Designing a minibinder against the flagellar protein FliS

The target is bacterial FliS: MSFNPYLKMQVETASPVEHVILLYEKVIVLLKEVDDCISKSDVQGKINAIVKAERIIRVLNDSLDMENGGDIAKNLRDLYEFILHSLVIINAKNDQKLLSDVIYILETLKEGWEGIKNKV

The starting binder has 77 residues: MSAEEEDRRRLRRALRAPERSDEVYERLERILREKVRRGEITEEEAREMLEEARIMLGHMKKLAESPRLRERAEENR

Here is the predicted structure of the unmutated complex.
Amino acid sequence: MSFNPYLKMQVETASPVEHVILLYEKVIVLLKEVDDCISKSDVQGKINAIVKAERIIRVLNDSLDMENGGDIAKNLRDLYEFILHSLVIINAKNDQKLLSDVIYILETLKEGWEGIKNKV
Amino acid sequence: MSAEEEDRRRLRRALRAPERSDEVYERLERILREKVRRGEITEEEAREMLEEARIMLGHMKKLAESPRLRERAEENR
Repeated sequence: MSFNPYLKMQVETASPVEHVILLYEKVIVLLKEVDDCISKSDVQGKINAIVKAERIIRVLNDSLDMENGGDIAKNLRDLYEFILHSLVIINAKNDQKLLSDVIYILETLKEGWEGIKNKV
Repeated sequence: MSAEEEDRRRLRRALRAPERSDEVYERLERILREKVRRGEITEEEAREMLEEARIMLGHMKKLAESPRLRERAEENR
């Protein structure tokens, strides 16, 4: 049984941390698709991937336990909201440098969740 | 204030939390100690949650040390 003060969601088949990691993996794949779509001028593919990524980030943001997660939950919320606003800019300006920064944030945070999951 | 300015402030605030990690850790420890006292969690659960926090703060520190992110948080003032 995994107890995580930063998450309030209940999952049926995976621990809360494992579920978060799966969401991060999906978002990262989607954002790499956005980067590819920008490079090949696939506007519809870009928009579709951004919409899906935004939806997942909002789920992560809504799952934060702000009452019990303290400063870490607040820090995660600041990062998720930065990402959400960045997706608007990436869509409008095809800002691949900002996109790479967003991906780096998500990959680094995912390593944190993986460290938590692999702690025994 | 522009949307870009607000985003830089969010990022800067997020990158600052690891710089104040002693305060962050102490506040979490106080919260968890009170939950143990109230019987909401065990002492073992509190220790586990503190270790998880230490792991995540370490990775947030990695973000704060990134030249790319520091540049984004400070440039275009």

The site lies mostly on FliS helices. The binder's first helix runs past target Asp71, Asn75, Asp78, Leu79, Phe82 and His85. Its second meets target Ile72, Leu76 and the stretch from Tyr104 to Lys119, and its third sits near target Asp101. All structures and outcomes here are computed rather than measured, so read every effect on binding as a prediction.

1. Should you prioritize A53I when choosing binders to make? No, predicted binding falls sharply. Binder Ala53, in the second helix, only grazes target Ile72. Isoleucine packs against it, but binder Lys35 loses its hydrogen bond to target Asn68, and binder Met60 leaves target Leu109. The added bulk may shift the helix. The starting design remains the running best.

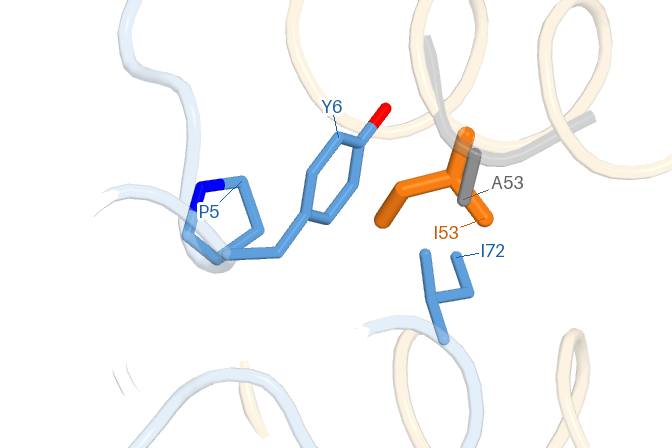
A53I is shown near target Pro5, Tyr6 and Ile72, with the old side chain gray, the new one orange and target residues blue. The close-ups each come from a single predicted structure, whose polar contacts are dashed; the discussion ignores those that don't recur across predictions.

2. Which way does M49I shift affinity? Neither way; predicted affinity is about the same. Binder Met49, in the second helix, has no consistent target partner, whereas isoleucine meets target Phe3 and Pro5. Binder Lys35 loses target Asn68, so gain and loss may cancel. The replacement is not kept.

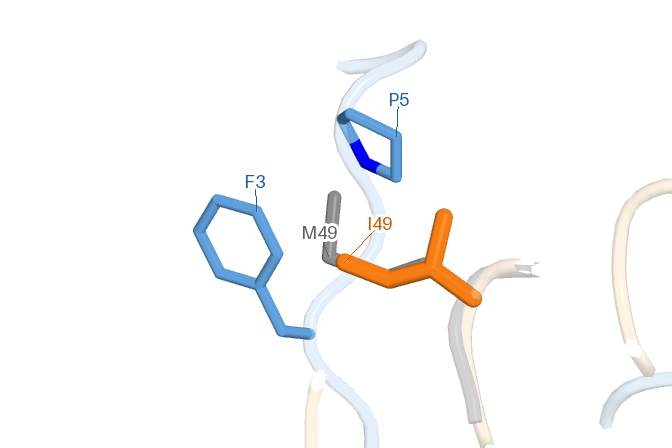
M49I is shown with target Phe3 and Pro5.

3. Would I55V hurt the binder's grip? Yes, it is expected to weaken binding. Valine keeps this second-helix position against target Gly115, Ile116 and Lys119. However, binder Glu52 trades its salt bridge with target Lys119 for a hydrogen bond to target Ser2, and binder Met60 loses target Leu109. Isoleucine's extra carbon may help seat the helix, and it stays.

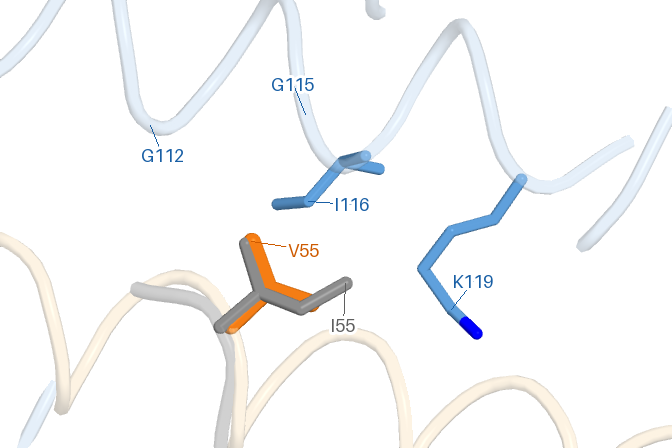
I55V is shown with target Gly112, Gly115, Ile116 and Lys119.

4. Does L11V deserve priority? No, modeled binding falls. Both side chains touch target Phe82 from the first helix, but their neighbors rearrange. Binder Asp7 stops packing against target Phe82 and His85, while binder Arg10 shifts its packing to them from target Glu81. Shorter and less suited to helices, valine may support this patch poorly, so leucine stays.

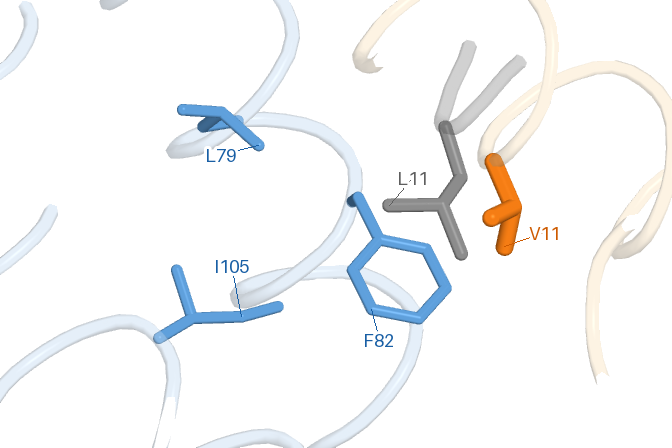
L11V is shown with target Leu79, Phe82 and Ile105.

5. In which direction does A53L move affinity? Steeply downward, by prediction. Leucine rests on target Ile72, which binder Ala53 hardly reaches. Binder Arg68 gains packing with target Asp101, but binder Lys35 lets go of target Asn68. Since leucine and isoleucine both fare badly, size seems a likelier problem than branching. Alanine stays.

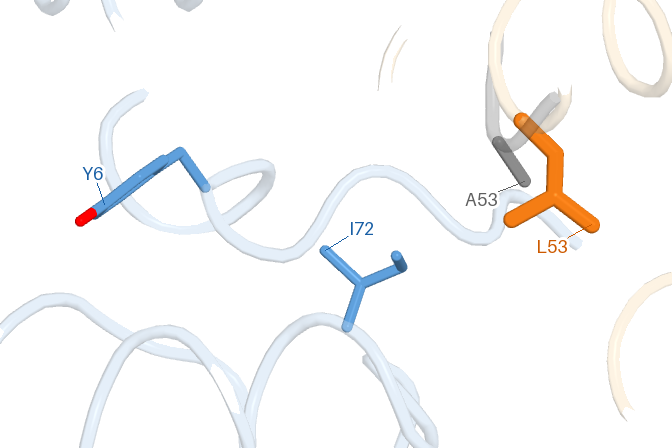
A53L is shown with target Tyr6 and Ile72.

6. Would S66W loosen the binder's hold? Yes, predicted binding weakens. Binder Ser66, in the loop between the second and third helices, just brushes target Tyr104. Tryptophan lies against target Tyr104 and Asp101, but binder Leu69 loses that tyrosine and binder Lys35 loses target Asn68. The ring may displace useful packing, and the candidate is set aside.

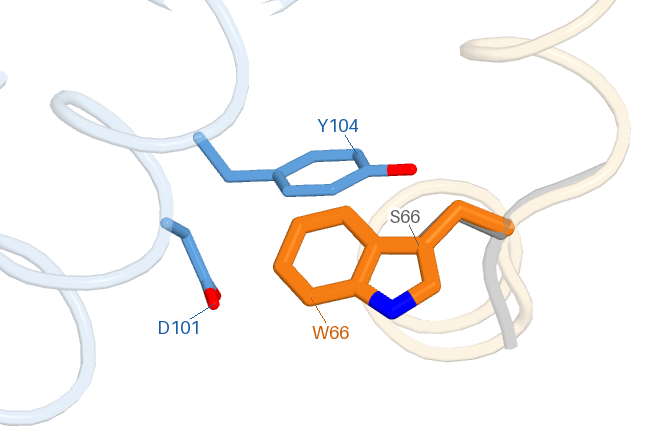
S66W is shown with target Asp101 and Tyr104.

7. Should D7N be high on your list to make? Yes, predicted binding rises. Binder Asp7, in the first helix, touches target Phe82 and His85 and hydrogen-bonds to the histidine. Asparagine keeps the packing, extends it to target Ile89, and hydrogen-bonds instead to target Ser86 and the Phe82 backbone. Its amide can donate hydrogen bonds, as a charged aspartate cannot, which may explain the gain. Binder Glu4 and Arg10 also gain packing, although Arg10 loses its salt bridge to target Glu81 and binder Lys35 loses target Asn68. This candidate becomes the running best.

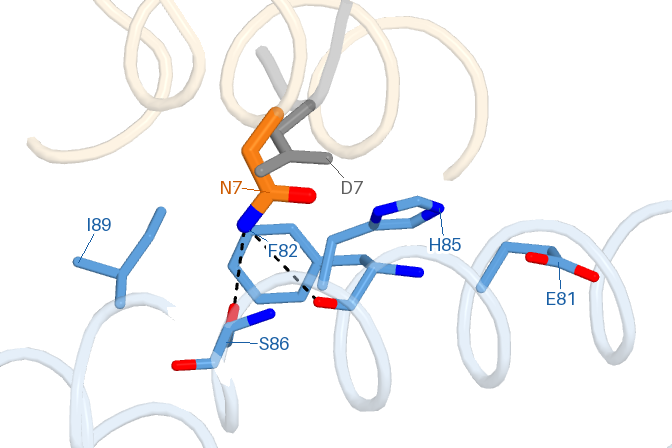
D7N is shown with target Glu81, Phe82, His85, Ser86 and Ile89.

8. Where does L11F send affinity? Far downward in the prediction. Binder Leu11 touches target Phe82, and phenylalanine reaches target Ile105 as well. Yet binder Arg10 loses target Phe82, binder Met60 loses target Ile72, and the backbone of binder Ala53 loses a hydrogen bond to target Tyr6. With smaller valine also unfavorable, this spot seems to fit leucine, which stays.

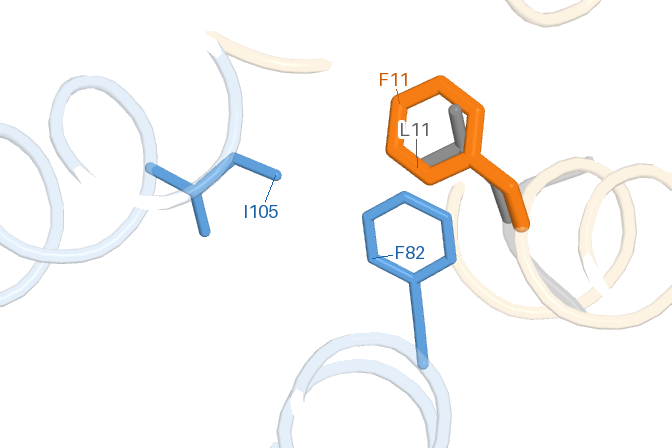
L11F is shown with target Phe82 and Ile105.

9. Would L63R hurt binding? Yes, it is predicted to weaken it greatly. From the second helix, binder Leu63 nestles among target Tyr104, Ile105, Thr108 and Leu109. Arginine keeps only Ile105 of these and adds target Leu79, while binder Met60, Lys62 and Arg68 each lose packing. A charge probably suits this largely nonpolar patch poorly, and the replacement is dropped.

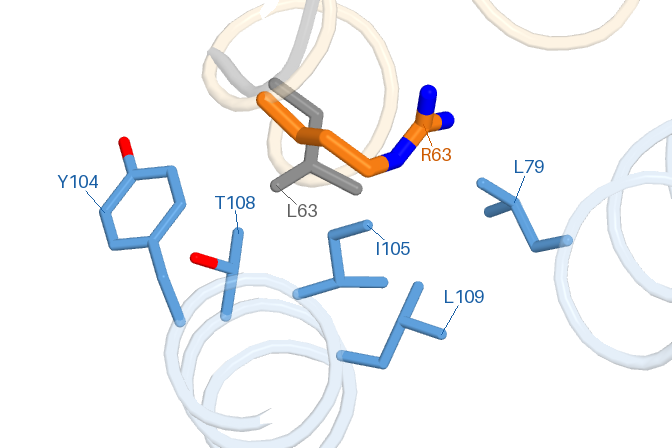
L63R is shown with target Leu79, Tyr104, Ile105, Thr108 and Leu109.

10. Is A14R worth prioritizing? No, computed binding falls a long way. In the running best, binder Ala14 sits on the first helix against target Asp78 and Leu79. Arginine touches only Asp78, forming no salt bridge despite the opposite charge. Binder Asn7 loses its bond to the target Phe82 backbone, and binder Arg10 and Arg13 lose packing, suggesting crowding. Alanine stays.

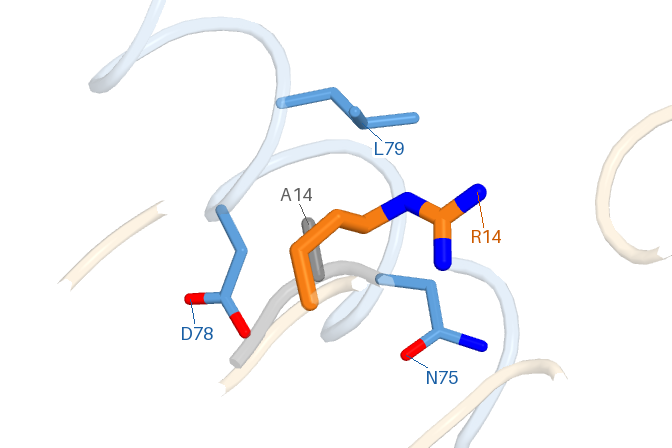
A14R is shown with target Asn75, Asp78 and Leu79.

11. Which way does A14N take affinity? Downward, with a large predicted drop. Asparagine retains alanine's partners, target Asp78 and Leu79, but binder Asn7 again loses its backbone partner, binder Arg13 its packing with target Asp78, and binder Met60 its contact with target Ile72. Both replacements suggest a space suited to something small and nonpolar. The running best is unchanged.

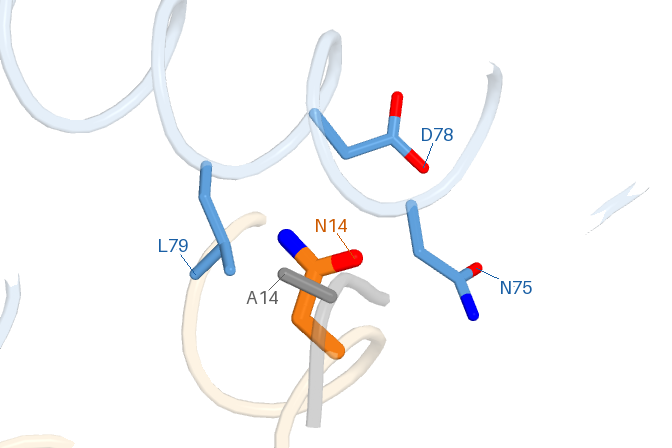
A14N is shown with target Asn75, Asp78 and Leu79.

12. Would A53I hurt the grip now that D7N is present? Yes, modeled binding is weaker. Isoleucine again meets target Ile72, but the hydrogen bond from the binder Ala53 backbone to target Tyr6 disappears. A small residue may let the backbone approach closely, and alanine is retained.

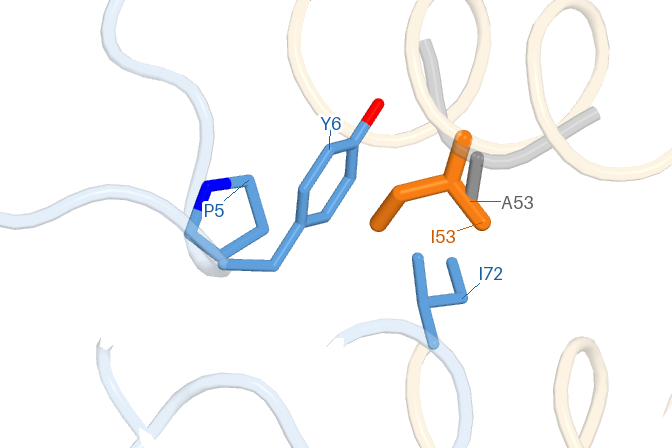
A53I is shown with target Pro5, Tyr6 and Ile72.

13. Should you put L63T forward for making? No, expected binding falls heavily. Threonine merely skims target Thr108, giving up leucine's packing there and with target Tyr104, Ile105 and Leu109. Hydrogen bonds from binder Asn7 to target Phe82 and from binder Ala53 to target Tyr6 also go. Taken with L63R, this suggests the patch needs both reach and nonpolar character. Leucine stays.

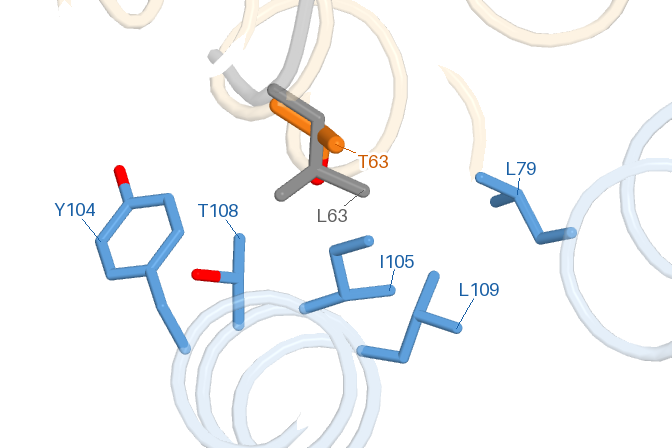
L63T is shown with target Leu79, Tyr104, Ile105, Thr108 and Leu109.

14. How does R72D shift affinity? In neither direction; the prediction is about level. Binder Arg72, in the third helix, touches target Leu98 and forms a salt bridge with target Asp101. Aspartate pairs with target Lys97 instead, while sitting near the like charge of Asp101. Binder Leu63 gains target Leu79, though binder Asn7 and Ala53 lose hydrogen bonding. The gains may offset the costs, and the replacement is not carried forward.

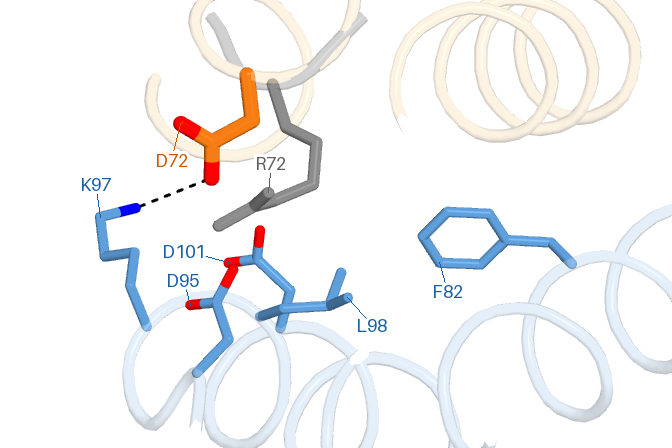
R72D is shown with target Phe82, Asp95, Lys97, Leu98 and Asp101.

15. Would L28W weaken the binder's hold? No, it is predicted to improve it. Binder Leu28, in the first helix, makes no lasting contact with FliS, whereas tryptophan reaches target Pro5 near the amino terminus. Aromatic rings often stack well against proline, which plausibly explains the benefit. L28W joins D7N in the running best.

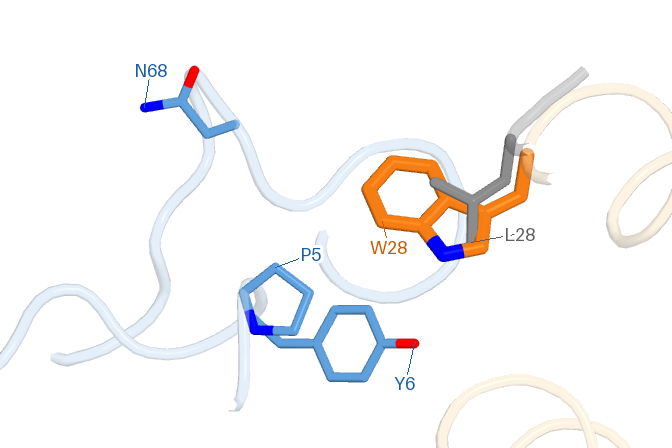
L28W is shown with target Pro5, Tyr6 and Asn68.

16. Does P18M merit priority? Yes, computed binding rises. Binder Pro18, in the first helix, touches target Asn75, and methionine extends to target Leu79 too. Binder Ala3 gains target Ile89, while binder Arg13 loses packing with target Asp78. The flexible nonpolar chain may cover Leu79 better, and removing proline may also ease the helix. The replacement is kept.

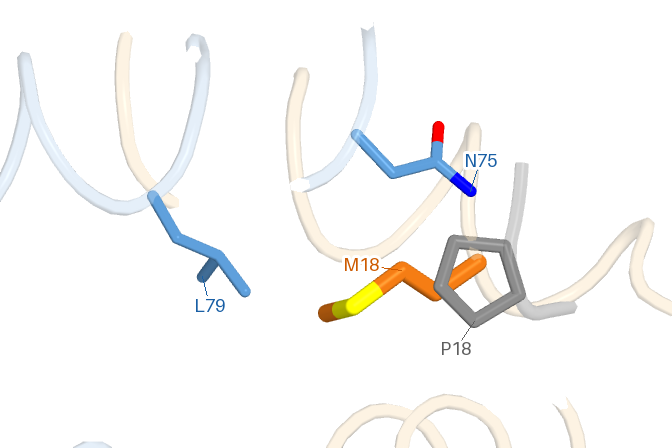
P18M is shown with target Asn75 and Leu79.

The best design overall is D7N/P18M/L28W, predicted to bind far better than the start and with a confidently modeled interface: MSAEEENRRRLRRALRAMERSDEVYERWERILREKVRRGEITEEEAREMLEEARIMLGHMKKLAESPRLRERAEENR

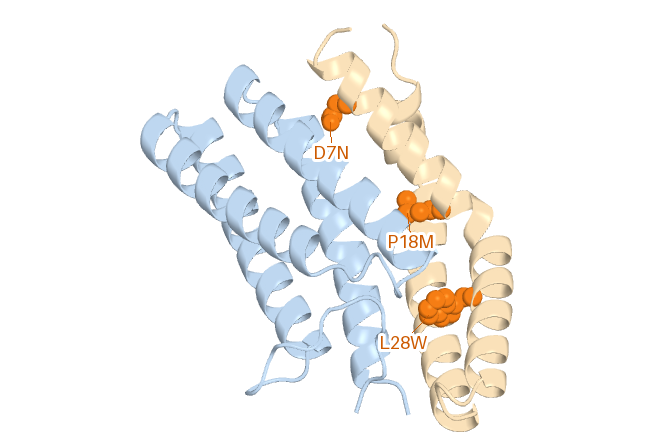
The final complex is shown with the target pale blue, the binder pale orange and the D7N/P18M/L28W side chains as orange spheres.

The predictions favor a binder with closely fitted nonpolar side chains: Leu63 in the patch around target Ile105 and Leu109, Leu11 against target Phe82, and Ile55 beside target Ile116. They also favor a neutral amide at binder position 7 near target Ser86, methionine at 18 reaching target Leu79, and a large aromatic at 28 against target Pro5. Binder Met56 and Met60 add packing, and salt bridges border the site, but of these only the bridge from binder Arg72 is probed directly, and that position tolerates a charge reversal.

The same predictions argue for keeping alanine at binder positions 14 and 53. They argue against charged or short polar residues at 63, valine at 11 or 55, phenylalanine at 11 and tryptophan at 66. On this surface, extra bulk appears to help where it reaches the target while leaving neighboring contacts largely intact.